# Sequence changes in a minibinder against a bS18 acetyltransferase

The target is [ribosomal protein bS18]-alanine N-acetyltransferase from Suttonella indologenes, possibly just one domain of it.

Target sequence: MQVQALAVEAQVYSPQAADALAAIWEDGILLAFACWRSVLDEAELLAIAVAPICRGKGLGKRLLSQLIALWQAQALKIIFLEVREHNLIAQSVYKHCGFREIGRRHAYYPPLRNEIEREDAVLMQKEC

Starting minibinder: SKKIYLYILLDGYKIRFDEDDGKALIINEDGEEWELEFDDDPKEFMEKVMEIIEKDKKEREKQ

Backbone model:
């Protein structure tokens, strides 16, 4: 319930029952979540979001760091993701964590709220 | 003081990490539980978590 609401607010993929999920909670309040799905030795990070009140405090990077440790323990070889081209903060966090850009998709994302134009995706990949 | 937990749902397992107590709790679909104390190295700690999960998966497959 709270995870779905945060996904909608953040305009990211909404987790499904089959997805792996990580969530940080404080006294019943969701602070951040991430979800991913794996096939064989690869995984895709499908979404990561931080609650508005917690943004700008490094919580997303801390969550991602814990997931990288988990993915390495799962013996996954490749993690990939897609991110909006203008989300430079997220791209910087991913690059710091060892992801690199491998491609782009034109007009992949729908417009953000109060915008008109679609946005390209940056495809990124990390080898574990 | 409020408590912060990291929860992971993976392959039918629930994992709760409690940084204040320095412990993790792993729960399978049948409600069986394992408790681990944190290690100094997060990577090694996650490996111990996954070892428990993989061992449990193999034991359930034999039944």
């Amino acid at each position: 319930m709270q995870v779905q609401a945060l996904a909608v607010e953040a305009q990211v993929y909404s987790p499904q029952a089959a997805d792996a999920l990580a969530a940080i909670w404080e006294d019943g309040i969701l602070l951040a979540f991430a979800c991913w799905r794996s096939v064989l030795d690869e995984a895709e990070l499908l979404a990561i979001a931080v609650a508005p009140i917690c943004r700008g405090k490094g919580l997303g990077k801390r969550l991602l760091s814990q997931l990288i440790a988990l993915w390495q323990a799962q013996a996954l070889k490749i993690i990939f993701l897609e991110v909006r081209e203008h989300n430079l903060i997220a791209q910087s966090v991913y690059k710091h964590c060892g992801f690199r850009e491998i491609g782009r998709r034109h007009a992949y994302y729908p417009p953000l709220r109060n915008e008109i134009e679609r946005e390209d995706a940056v495809l990124m990949q990390k080898e574990c | 003081s409020k408590k912060i937990y990291l929860y992971i749902l993976l392959d039918g397992y629930k994992i709760r990490f409690d940084e204040d107590d320095g412990k993790a709790l792993i729960i399978n679909e049948d409600g069986e539980e394992w408790e681990l104390e944190f290690d100094d190295d997060p990577k090694e700690f996650m490996e111990k978590v996954m070892e428990i999960i993989e061992k449990d998966k193999k034991e359930r497959e034999k039944q």

Every structure and binding outcome here is computed, and none comes from an experiment.

1. The first mutant combines Y7V and L10G in the binder's first strand. Tyr7 makes a backbone hydrogen bond with target Ala23 and rests against Trp25, while Leu10 contacts target Leu70 and Gln74. The modelled interface deteriorates. The binder shifts, with Val7 meeting target Ala22 and Gly10 finding no steady partner. Lost nonpolar surface and a more flexible strand are plausible causes, though the replacements cannot be separated.

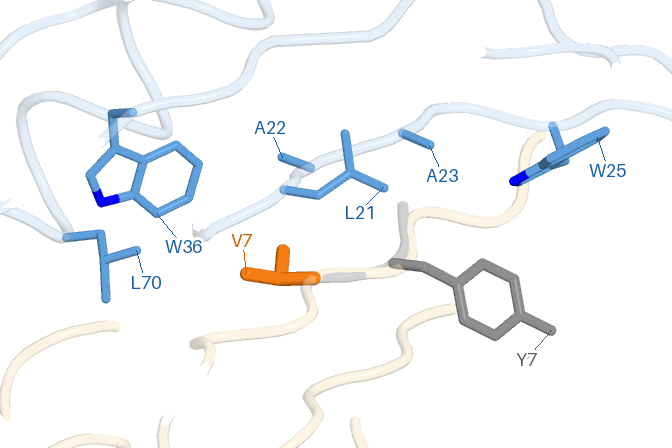
Y7V near target Ala22, Ala23 and Trp25, with the old side chain gray, the new one orange and target residues blue. Here and below, any dashes link polar atoms that lie close in one sampled model; the discussion ignores those that don't recur across predictions.

2. Two loop positions change in K2D and E19Y. Lys2 lies against target Glu26 and Asp27, and Glu19 grazes target Arg62. The predicted effect is neutral, so the starting design remains the incumbent. Asp2 keeps both neighbors despite sharing their charge, and Tyr19 only brushes target Gln66. Charge may matter little this close to the binder's terminus.

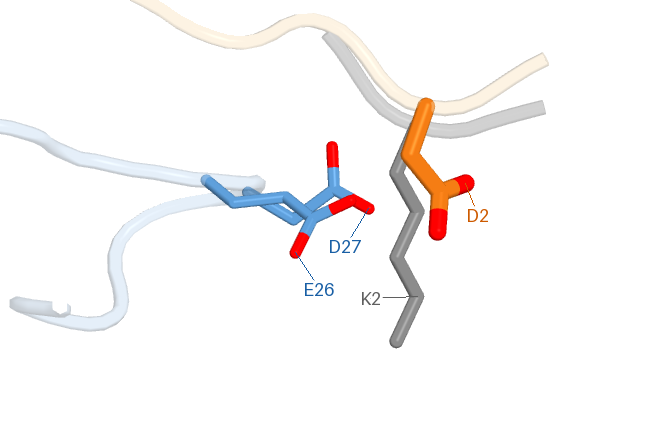
K2D beside target Glu26 and Asp27.

3. K2Q and K3R alter that same lysine and the next, Lys3, which hydrogen-bonds to target Asp27 through its backbone. The mutant scores level with the incumbent. Gln2 retains contact with target Glu26 alone, while Arg3 preserves the bonds to Asp27, as expected for bonds that need no particular side chain.

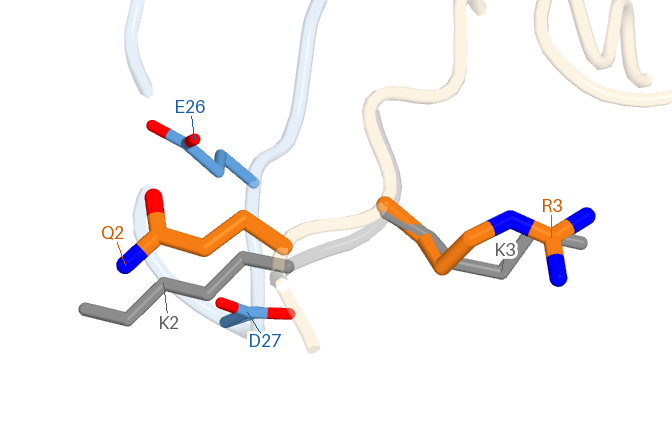
K2Q and K3R with target Glu26 and Asp27.

4. Next come L6M, in the first strand, and E47V, in the helix. Leu6 touches target Gln66, and Glu47 touches target Ala73. The modelled interface is essentially unchanged. Met6 also reaches target Ile24, and Val47 stays against Ala73. A flexible methionine seems to fit here without adding much.

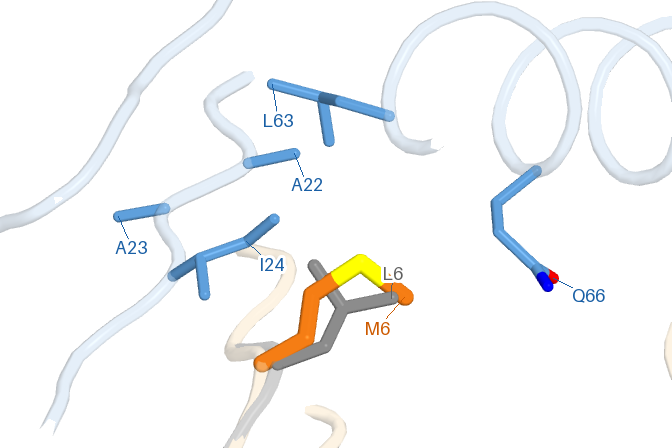
L6M among target Ala22, Ile24, Leu63 and Gln66.

5. K3F and E47Y put aromatic rings where the binder meets target Asp27 and Ala73, respectively. Again the prediction hardly moves. Phe3 keeps the backbone-to-backbone bond, and Tyr47 only skims Ala73. Neither ring appears to find a surface to bury itself against.

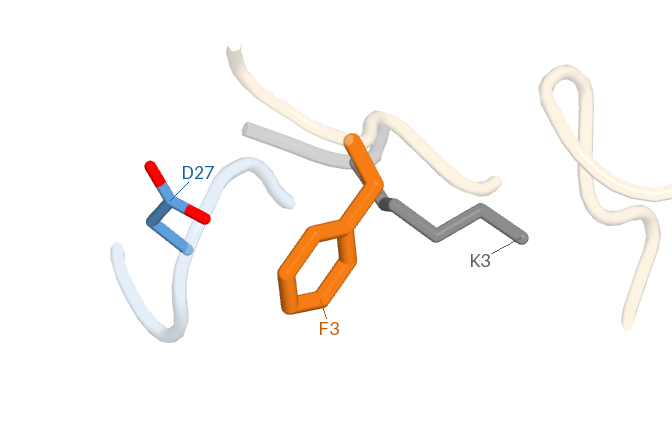
K3F next to target Asp27.

6. P42M and M46L both fall in the binder's helix, where Pro42 grazes target Ala69 and Met46 sits against Ala69 and Leu70. This pair scores about the same as the incumbent. Leu46 keeps both contacts, while Met42 makes only glancing ones with target Gln66 and Ala69. Leucine apparently covers this nonpolar patch much as methionine does.

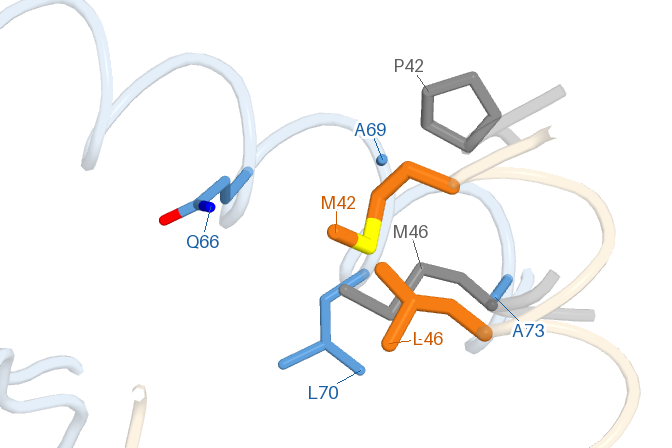
P42M and M46L facing target Gln66, Ala69, Leu70 and Ala73.

7. K3Y and L10W replace the lysine bonded to target Asp27 and the leucine touching target Leu70 and Gln74. The predicted effect is strongly negative. Tyr3 keeps its backbone bonds, but Trp10 contacts target Ala20, Trp36 and Gln74 and loses Leu70. The indole may be too bulky for leucine's place, although a cost from Tyr3 cannot be excluded.

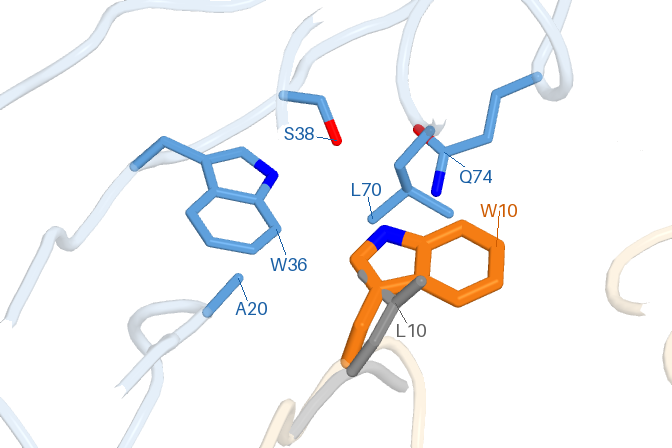
L10W amid target Ala20, Trp36, Leu70 and Gln74.

8. This mutant pairs K3T with L6F, changing the residues that meet target Asp27 and Gln66, respectively. It scores below the incumbent. Thr3 maintains the backbone bonds, and Phe6 touches target Ala22, Ile24, Leu63 and Gln66. More neighbors need not mean a better fit: a rigid ring could crowd the space between the target's strand and helix.

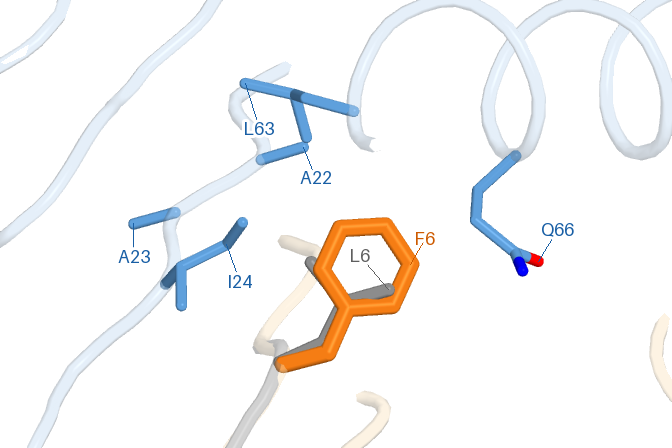
L6F surrounded by target Ala22, Ile24, Leu63 and Gln66.

9. Here L6F comes with K2Y. In the incumbent, Leu6 contacts target Gln66, and Lys2 contacts target Glu26 and Asp27. The modelled interface deteriorates sharply. Tyr2 keeps the lysine's partners, and Phe6 has the same neighbors as before. Two losses with Phe6 make it the likely culprit, but the contacts do not explain why this one is larger.

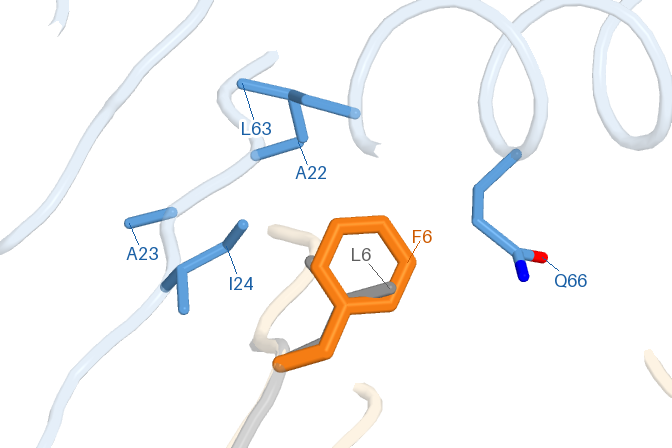
L6F with target Ala22, Ile24, Leu63 and Gln66.

10. I4T changes a strand residue lying against target Glu26, and P42D changes the helix proline that grazes target Ala69. The modelled interface improves, and this mutant becomes the incumbent. Thr4 hydrogen-bonds to Glu26, and Asp42 forms a salt bridge with target Arg62. Binder Glu19 and Met46 also engage target Gln66. Both replacements give a charged target residue a suitable partner, so either could account for the gain.

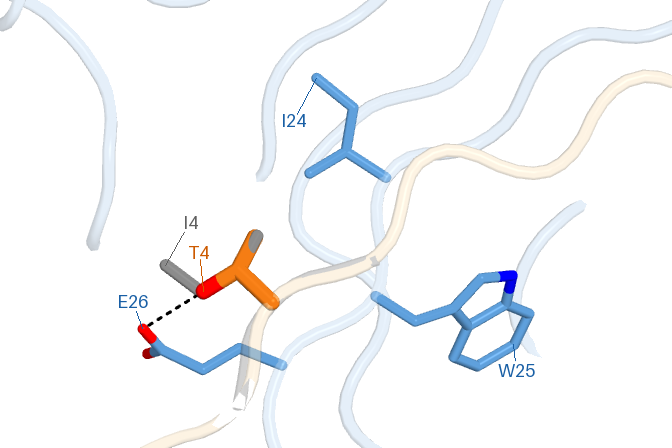
I4T alongside target Ile24, Trp25 and Glu26.

11. K43W and M50A test the helix, where Lys43 now just brushes target Ala69 and Gln72, and Met50 spans target Leu70, Ala73 and Gln74. The predicted effect is negative. Trp43 leans on Ala69, Ala50 reaches only Ala73, and binder Leu10 loses Leu70 and Gln74. Shortening Met50 probably loosens a nonpolar cluster it shares with Leu10, though the tryptophan may contribute.

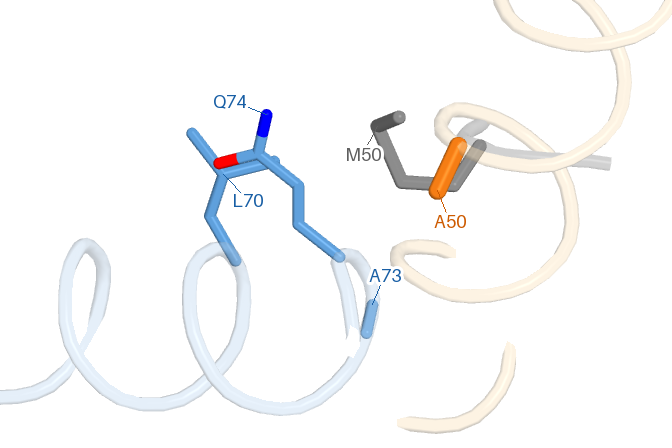
M50A opposite target Leu70, Ala73 and Gln74.

12. K3Y returns alongside D42A. Lys3 bonds to target Asp27, and Asp42 pairs with target Arg62. The result scores below the incumbent. Tyr3 retains the backbone bonds, but Ala42 cannot form the salt bridge, and binder Glu19 and Met46 lose target Gln66. This suggests Asp42 matters, with the caveat that Tyr3 has now appeared in two losing mutants.

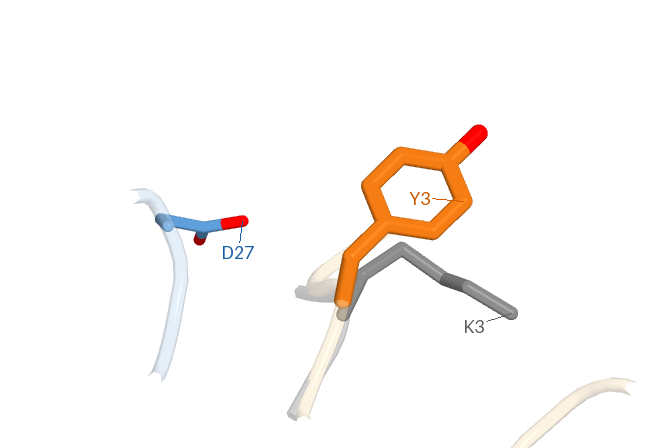
K3Y by target Asp27.

13. Y7R replaces the tyrosine that bonds to target Ala23 and rests on Trp25, while F17I replaces a second-strand residue with no steady target contact. The predicted effect is positive, making this the new incumbent. Arg7 keeps the backbone bond, binder Tyr5 takes over the contact with Trp25, and Ile17 stays off the interface. Tyr5 may suit the indole better, or Ile17 may help the binder's own fold; the contacts do not settle it.

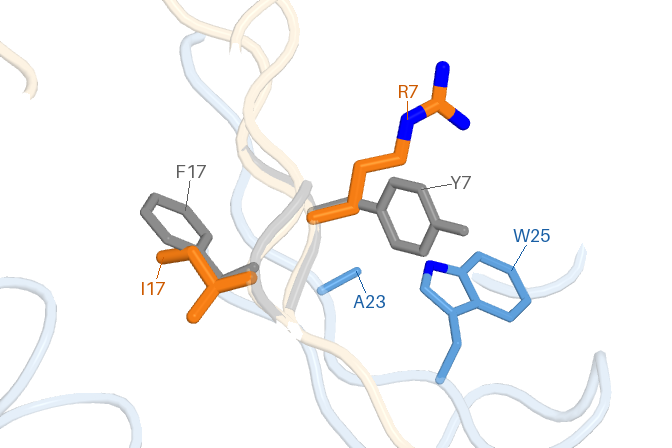
Y7R and F17I, shown with target Ala23 and Trp25.

14. In L9Y and K43L, the outgoing Leu9 both touches target Leu21 and pairs with its backbone, while Lys43 skims target Ala69 and Gln72. The mutant scores on a par with the incumbent. Tyr9 preserves both interactions, and Leu43 settles against Gln72. Position 9 seems to have room for a ring but no particular use for one.

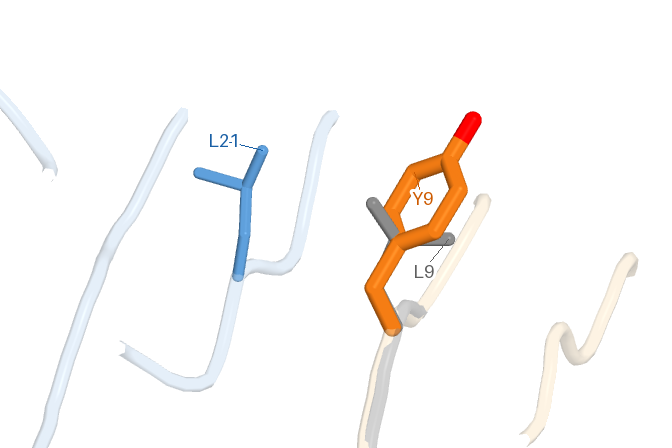
L9Y against target Leu21.

15. L9Y now accompanies E47K, altering the partner of target Leu21 and a glutamate that only grazes target Ala73. The predicted effect is negligible. Tyr9 behaves as before, and Lys47 is as peripheral as the glutamate, which may be why reversing the charge is tolerated.

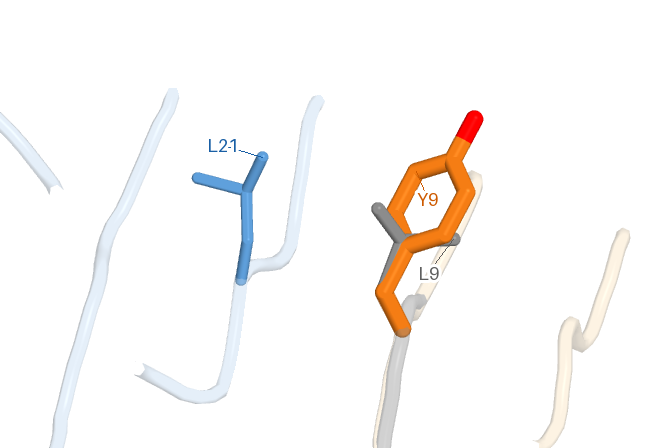
L9Y and its target neighbor Leu21.

16. R7F and L9M change the strand residues paired with target Ala23 and Leu21, respectively. The modelled interface holds steady. Both backbone bonds survive, Met9 touches Leu21, and Phe7 takes target Trp25 back from binder Tyr5. Either ring can apparently serve, which weakens the case that Arg7 or the Tyr5 contact drove the earlier gain.

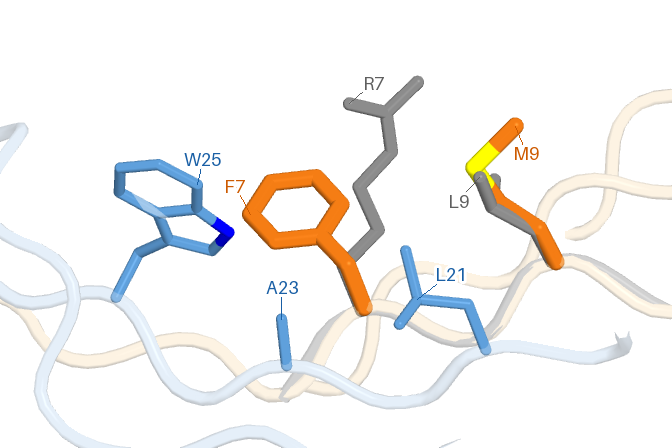
R7F and L9M along target Leu21, Ala23 and Trp25.

The best design overall is mutant 13, which carries I4T, Y7R, F17I and P42D. It scores above the starting design, and its interface is predicted with confidence.

Final minibinder: SKKTYLRILLDGYKIRIDEDDGKALIINEDGEEWELEFDDDDKEFMEKVMEIIEKDKKEREKQ

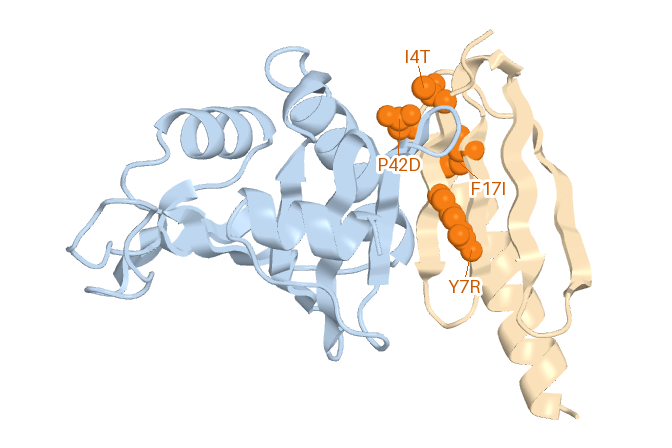
The final complex, with the target pale blue, the binder pale orange and side chains that differ from the start as orange spheres.

The predictions favor a binder that pairs with the target's strand, using the backbone of positions 3, 5, 7 and 9 to bond with target Asp27, Trp25, Ala23 and Leu21. Side chains vary fairly freely at positions 2, 3, 7 and 9, provided, it seems, that an aromatic at 5 or 7 covers target Trp25.

Against the target's helix, the models prefer medium-sized nonpolar residues: leucine or methionine at binder positions 6 and 46, with Ile8, Leu10 and Met50 gathered around target Leu70. They also favor acidic partners for target Arg62, supplied by Asp42 and Glu19 in the final model. Binder Thr4 and Ile17 are worth keeping, although neither is tested alone and Thr4's hydrogen bond is absent from that model. Position 47 shows little preference.

Allowing for the fact that every replacement comes in a pair, the predictions argue most against phenylalanine at 6, tryptophan or glycine at 10, and alanine at 42 or 50. Valine at 7, tryptophan at 43, tyrosine at 2, and tyrosine or threonine at 3 also occur only in mutants that score lower.